Designing a minibinder against invasion protein IalB

The target is invasion protein IalB from Paracoccus, with the sequence: MPLSFRPGRALMALLLVLPSAAAAQQDPMQLCVNSCLFHHGPATNPAYEACVARQCVEAPAPPRAAQPAKPQAQGWTTGTADGGKTHLARVRSGRLELLYMCQRGSQGLVAVRGMAGSTGSMRIGIDGRRIPQPFAAKDGLRATPAPSGSALLGGLLTGGRVELADDRGQGVLPLAGSGQAIRAALAACGLRP

The starting binder, 63 residues long, is: MAIIREADPLSNLDKISKDFPEDVKEEIKRMLKEGYDTVIAYYDEKQKRWVVIGLSDEEEEEQ

A model of the two together, with the target as the first chain:
């Protein structure tokens, strides 16, 4: 198994299907380390090393095959809500979910589920770059504006991954397919990127 | 931006939304009665209007 700092707690992951060659291989350990860089970079920061040691350890069973990861739910999908008035695009991995939502006549927003920490510690980034965003929160749901022309919306459209963190934990969601899904919602809402 | 959940007591809704226009409050209540478990309300500064968005697990999986 690639990196080992210390055996940690068991994490369940089951079956990942990655059709691309080595360049498209998603390594959960690499995603986790990049998230620690997002919150605590640079890599020389002692807080970064603590983050990796705490959050990025493999389960006691061998990381290579030790703990089956939960199946990733799916890539980016589209949908509607509110009788068809709300158009959405979303991605989920485990308990972490991010949605872009909009309605005709208004700018859109991003909602996040699966974060349990304080709202004031909530951070979002794209490909390791933090994007300052104000979040509203209630009962595990977080929401933030994502208007046309914003760094958040543009990053979700063109980036490779989105990182989410708060004082209780962190996670990463893939953005492969995000451009197609989010542009479908934007078009349905009459919005430009 | 405010997030209102179906599980909130009705008295809590009035406190959370006391500064909302009356039509926004009525729309929030209507959506909760229609089965949304979460309602997000915010003021769109660019359009100068309130936006009210309902969210439920059933509607989120139509695709």
């Amino acid at each position: 198994m690639p990196l080992s700092f210390r055996p940690g707690r068991a994490l369940m992951a089951l079956l990942l299907v990655l059709p691309s060659a080595a360049a498209a291989q998603q390594d959960p350990m690499q995603l986790c380390v990049n998230s620690c860089l997002f919150h605590h970079g640079p890599a020389t920061n002692p807080a970064y090393e603590a983050c990796v040691a705490r959050q990025c350890v493999e389960a006691p069973a061998p990381p290579r095959a030790a703990q089956p990861a939960k199946p990733q739910a799916q890539g980016w999908t589209t949908g509607t809500a509110d009788g068809g008035k709300t158009h959405l695009a979303r991605v989920r991995s485990g308990r972490l979910e991010l949605l872009y939502m909009c309605q005709r006549g208004s700018q859109g927003l991003v909602a996040v589920r699966g974060m349990a920490g304080s709202t004031g510690s909530m951070r979002i980034g794209i490909d390791g770059r933090r994007i300052p965003q104000p979040f509203a929160a209630k009962d595990g749901l977080r929401a933030t504006p994502a208007p046309s022309g914003s760094a958040l919306l543009g990053g979700l459209l063109t980036g490779g991954r989105v990182e989410l963190a708060d004082d209780r934990g962190q996670g990463v969601l893939p953005l492969a397919g995000s451009g197609q899904a989010i542009r479908a919602a934007l078009a349905a809402c009459g919005l430009r990127p | 931006m405010a997030i209102i959940r179906e599980a909130d007591p009705l008295s809590n809704l009035d406190k959370i939304s006391k500064d909302f226009p009356e039509d926004v409050k009525e729309e929030i209540k209507r959506m909760l009665k229609e089965g949304y478990d979460t309602v997000i309300a915010y003021y769109d500064e660019k359009q100068k209007r309130w936006v009210v968005i309902g969210l439920s697990d059933e509607e989120e999986e139509e695709q």

All the structures and effects described here are computed from models of the binding interface, and none has been measured.

Round 1. What happens when the starting binder, the first incumbent, takes the changes I3V/L55M/E59Q?

Result: The trio is predicted to diminish binding. In the incumbent, first-strand I3 lies against target A136, A137, K138 and L141, third-strand L55 meets target M101, and loop residue E59 touches target A81. The variant cannot be placed reliably, so its contacts are unknown. Valine may be too short to fill the space of I3, but the other changes could equally be responsible.

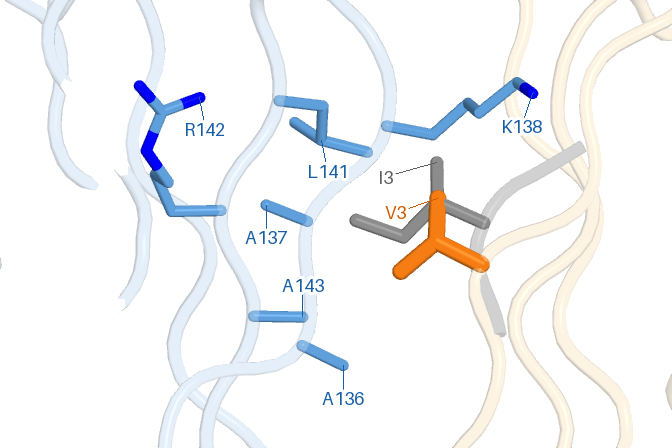
I3V is shown near target A136, A137, K138 and L141, with the old side chain gray, the new one orange and target residues blue. Only one of the repeated predictions is pictured each time, with dashes for its possible hydrogen bonds; the text goes by what most predictions agree on, which may be fewer bonds.

Round 2. What does T38S, which removes one methyl group from the binder's second strand, do?

Result: It is predicted to stabilize the complex, and S38 joins the incumbent. Threonine and serine both merely graze target L141. Elsewhere, binder I3 extends its contacts to target R142 and A143, and binder E27 gains a salt bridge to target K85, while hydrogen bonds from binder Y36 to target D82 and from binder E60 to target R90 disappear. The smaller residue may let the binder settle a little differently.

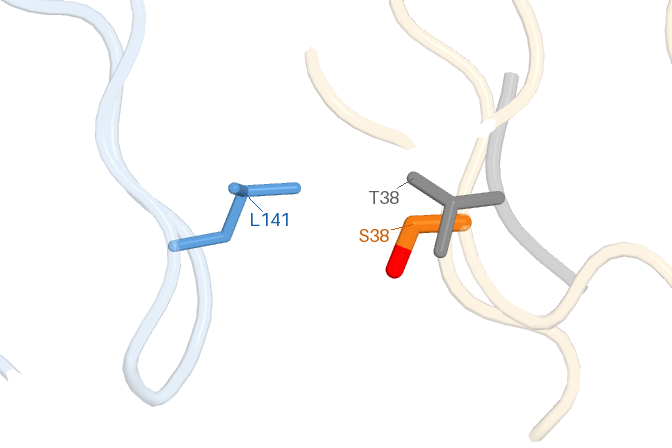
T38S is shown beside target L141.

Round 3. How does the binder fare with I16E in its first helix?

Result: Predicted binding is sharply diminished. I16 has no lasting contact with the target, whereas E16 forms a salt bridge to target K138. However, binder D8 loses its bridge to that same lysine, so one pairing only replaces another. The isoleucine may also support the binder's own core, where a charge would be costly.

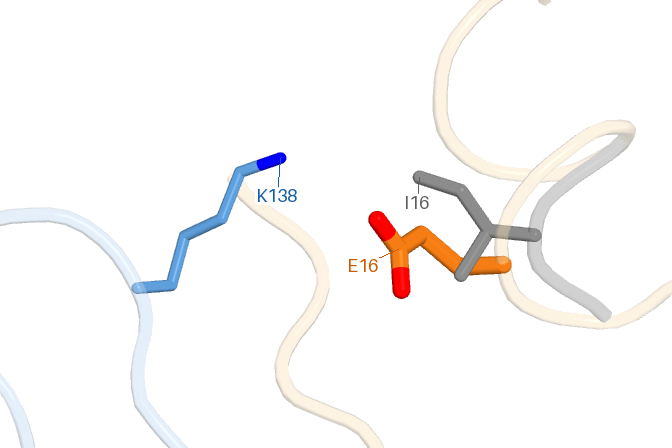
I16E is shown with target K138, the old binder laid onto the new pose.

Round 4. What follows from R5H/D44H/G54W, one change in each strand?

Result: The complex is predicted to be strongly destabilized, and the variant has no dependable pose. In the incumbent, R5 rests against target K138 and forms a salt bridge with D139, D44 hydrogen-bonds to the backbone of target Q107, and G54 brushes target M101. Losing those polar links or crowding in a tryptophan could each do harm.

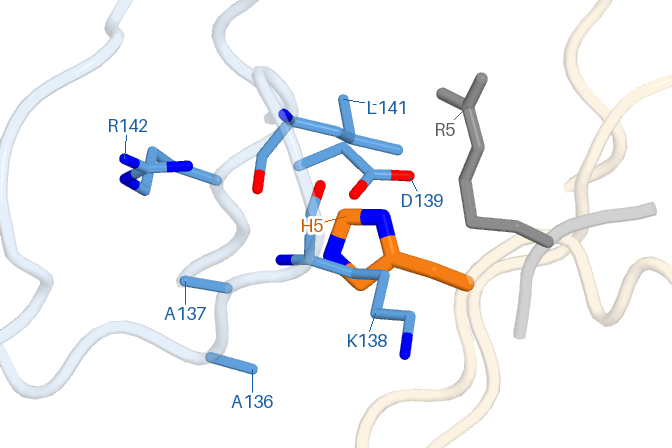
R5H is shown near target K138, D139 and L141, the variant laid onto the incumbent's pose.

Round 5. Suppose the changes are M1Q/I3E/Q47T. What then?

Result: Together they are predicted to diminish binding greatly. Binder M1 normally nestles among target L109, A136, A143, T144 and P145, with I3 covering the neighboring patch, while loop residue Q47 touches target G105. The variant's position is uncertain. A plausible reading is that this largely nonpolar surface makes a poor home for an amide and a carboxylate.

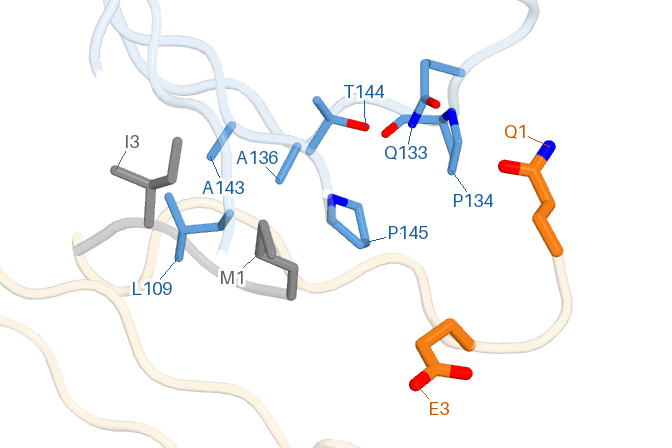
M1Q and I3E are shown near target L109, A136, A143 and P145, the variant laid onto the incumbent's pose.

Round 6. And what of I3R/E27R/S56A?

Result: A large destabilization of the complex is predicted, with no trustworthy placement. Arginine brings charge to the nonpolar contact made by I3. In the second helix, E27R removes the partner of target K85, though it also removes a like charge near target D82. S56 has a backbone-mediated hydrogen bond with target R113, which alanine need not break. Isoleucine seems to suit position 3, but each replacement has come with other changes.

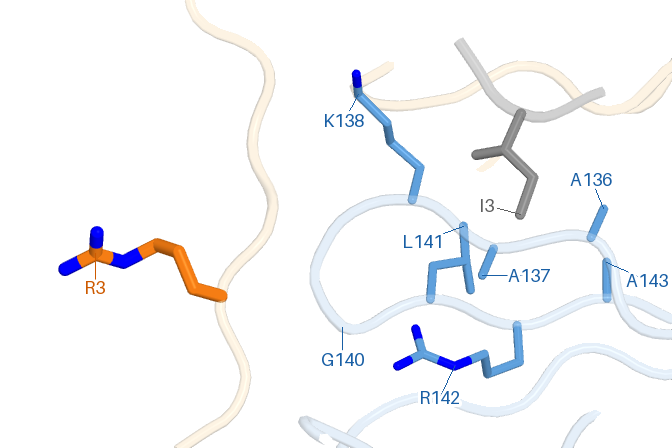
I3R is shown near target A136, K138, L141 and A143, the variant laid onto the incumbent's pose.

Round 7. Where do the loop changes K46Q/Q47N/E62D lead?

Result: They are predicted to boost binding, and all three pass into the incumbent. Binder Q46 keeps the lysine's contact with target Q107 and adds a hydrogen bond to it, as two amides readily can. N47 only skims target G105, S106 and Q107, where Q47 sat against G105. Neither residue at binder position 62 holds a lasting contact. The new bond is the visible gain, but its contribution is not isolated.

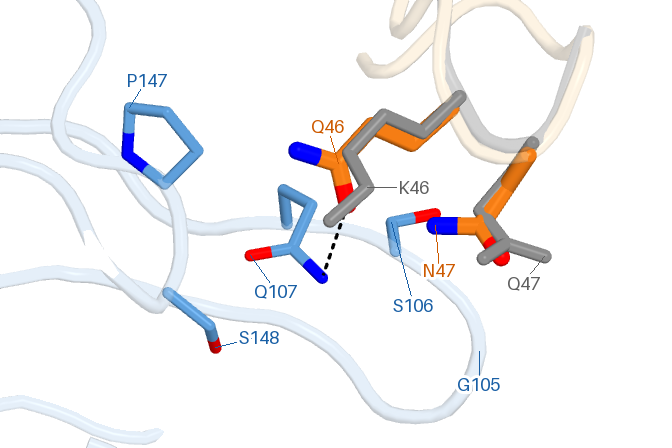
K46Q and Q47N are shown beside target G105, S106 and Q107, the old binder laid onto the new pose.

Round 8. What is the effect of A7G/M31K/E59G?

Result: The model predicts a stabilized complex, and this set is carried forward too. In the second helix, M31 simply leaned on target D82, whereas K31 forms a salt bridge with it, despite the nearby positive charge of target K85. Binder E27 and E34 no longer sit close to D82, although binder R30 loses its bridge there. Position 7 stays off the target, and G59 just grazes target R90. Binder D44, V51 and I53 also gain contacts with target S106, Q103 and T86, respectively. Better charge matching around D82 may help, though the glycines could contribute.

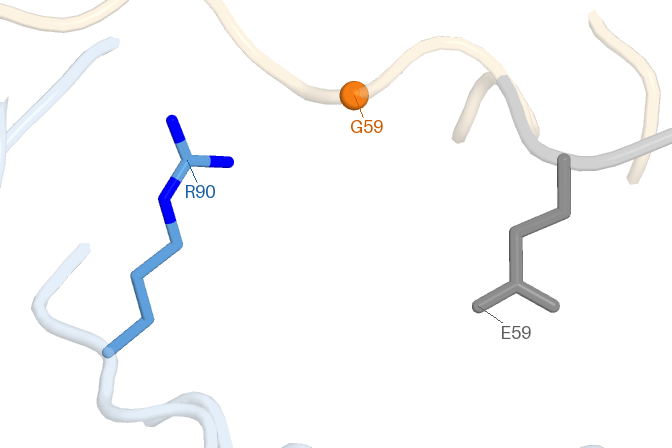
E59G is shown near target R90, the old binder laid onto the new pose.

Round 9. How do the hydrophobic replacements M1I/R5Y/R49L perform?

Result: Binding is predicted to diminish. Binder I1 holds none of methionine's contacts, and Y5 keeps neither the contact with target K138 nor the bridge to D139. L49, like the arginine before it, only brushes the target loop at G105 and S106. Binder I3 and I40 also lose target A143, and binder L55 loses target L141. Hydrophobicity alone seems insufficient at position 1, where methionine's length and flexibility may matter.

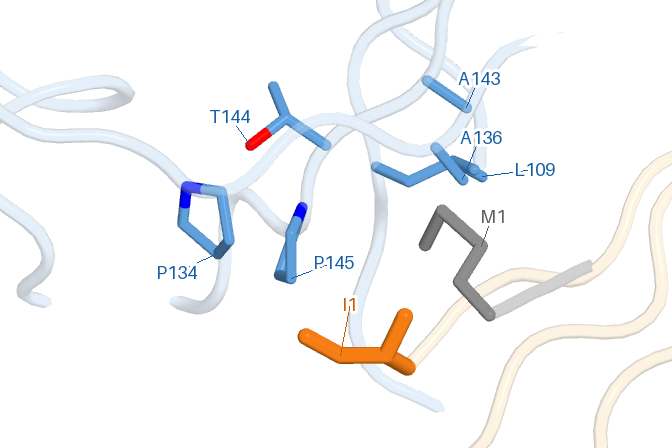
M1I is shown near target L109, A136, A143, T144 and P145.

Round 10. What should we expect from D8T/I53K/Q63S?

Result: These changes are predicted to destabilize the complex severely, leaving the pose unresolved. D8T removes the charge that pairs with target K138. I53K puts a charge where the binder's third strand presses against target T86, M101 and L109, and burying it there would probably be expensive. Binder Q63 has only a glancing contact with target T80 to lose.

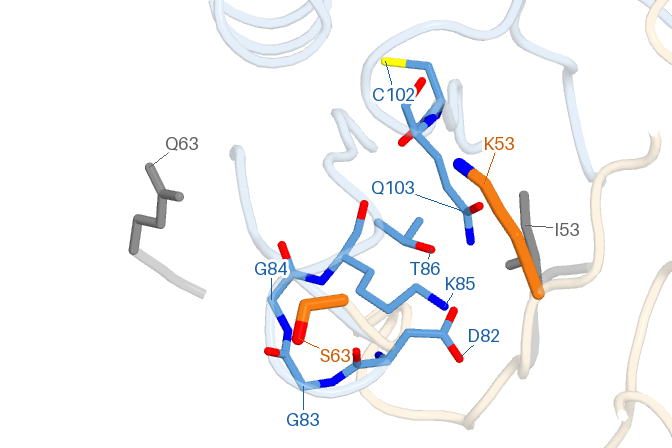
I53K and Q63S are shown with target residues including D82, K85, T86 and Q103, the variant laid onto the incumbent's pose.

Round 11. How does the complex respond to R5F/K31Q/Y42R?

Result: Predicted binding is much diminished, and no reliable arrangement emerges. The binder gives up the positive charges that pair with target D139 and D82. It also loses second-strand Y42, whose ring lies against target L109 while it hydrogen-bonds to the backbone of Q107. With three interface positions altered together, the cost of each is unknown.

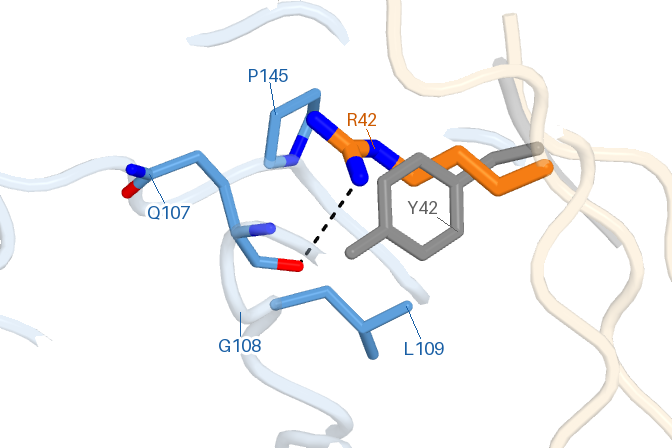
Y42R is shown near target Q107, G108, L109 and P145.

Round 12. What does R5H do on its own?

Result: It is predicted to destabilize the complex. Histidine still touches target K138 and D139, and hydrogen-bonds to the backbone of the first and to the second, but the salt bridge is gone. Binder I40 also loses target L141, and binder E60 loses a backbone hydrogen bond with target R90. A mostly neutral ring apparently cannot replace arginine's charge and reach, which fits the tyrosine and phenylalanine variants too.

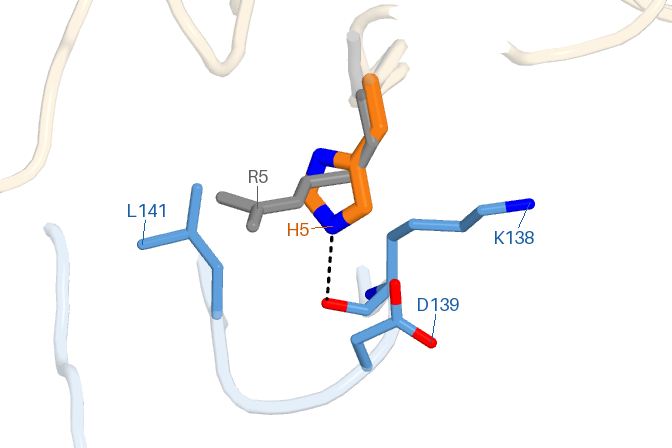
R5H is shown with target K138, D139 and L141.

Round 13. What comes of reversing a third-strand charge with R49D?

Result: The prediction is diminished binding. Binder R49 lightly brushes target R104, G105 and S106, and aspartate makes no lasting contact, even with R104. Binder D44 loses its contact with target S106, while binder Y36 regains a hydrogen bond to target D82. These small shifts do not clearly explain the loss.

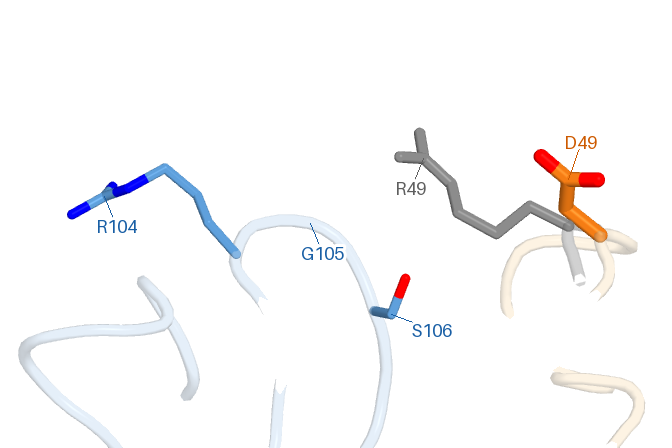
R49D is shown near target R104, G105 and S106.

Round 14. What happens when one tyrosine is removed and two are added, in Y42S/G54Y/G59Y?

Result: The exchange is predicted to destabilize the complex. Binder S42 loses both of the tyrosine's partners, target Q107 and L109. Y54 leans on target D82 but lacks the backbone hydrogen bond that G54 had with it. Y59 gains contacts with target L88 and L99 and a hydrogen bond to R113, and the binder's tail picks up bonds to target T78 and T80. Meanwhile, binder D44, V51 and I53 lose the contacts gained in round 8. The gains along the tail seem not to cover the losses along the strands.

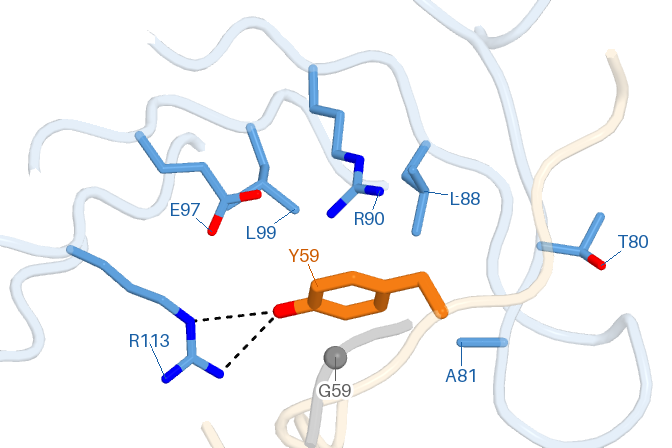
G59Y is shown with target L88, R90, L99 and R113, the old binder laid onto the new pose.

Round 15. Does the loop change Q46M make a difference?

Result: Predicted binding is essentially unchanged, and the incumbent keeps Q46. Methionine lies against target Q107 as glutamine does, but without the hydrogen bond. That bond therefore seems dispensable, a reason for caution about crediting it with the gain in round 7.

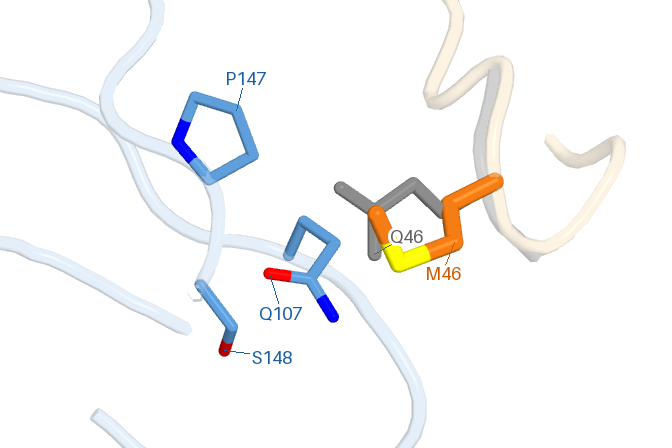
Q46M is shown near target Q107, P147 and S148.

Round 16. What do A2I/E6K/D8E, near the binder's N-terminus, bring?

Result: They are predicted to boost binding, and all three are kept. Positions 2 and 6 have no lasting target contact before or after. E8 preserves the salt bridge to target K138 with a longer side chain, while binder I40 loses its contact with target L141. The contacts do not explain the gain, though isoleucine's preference for strands might steady the binder itself.

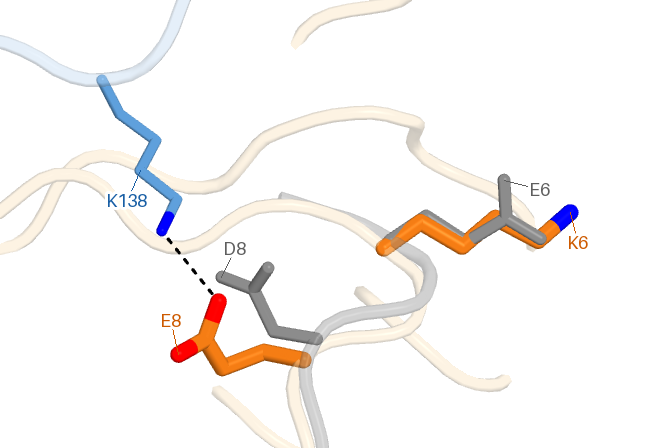
D8E and E6K are shown with target K138.

The best design overall carries A2I/E6K/A7G/D8E/M31K/T38S/K46Q/Q47N/E59G/E62D. It has a confidently modelled interface and is predicted to bind far better than the starting binder.

Its sequence is: MIIIRKGEPLSNLDKISKDFPEDVKEEIKRKLKEGYDSVIAYYDEQNKRWVVIGLSDEGEEDQ

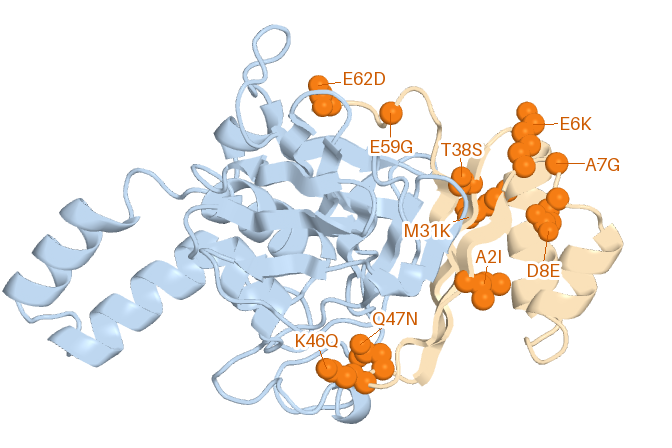
The whole final complex is shown with the target pale blue, the binder pale orange and the side chains that differ from the start as orange spheres.

So what does this target want from a binder? The predictions favor nonpolar side chains over its strands: methionine at binder position 1 and isoleucine at 3 for the surface around target A136, L141 and A143, and I40, I53 and L55 for the patch around target M101 and L109. Tyrosine at binder position 42 supplies both a ring for target L109 and a hydrogen bond to the backbone of Q107, a residue that binder D44 also engages.

Around these contacts, the predictions favor complementary charges: arginine at binder position 5 for target D139, an acid at 8 for K138, lysine at 31 for D82, and an acidic tail, with binder E60 and D62, for R90 and R113. Serine is preferred to threonine at binder position 38, while 46 accepts glutamine or methionine.

The clearest things to avoid, each tested alone, are glutamate at binder position 16, histidine at 5 and aspartate at 49. Evidence from combined changes also argues against charges at 3 and 53, bulky rings at 54, and replacing M1 or Y42.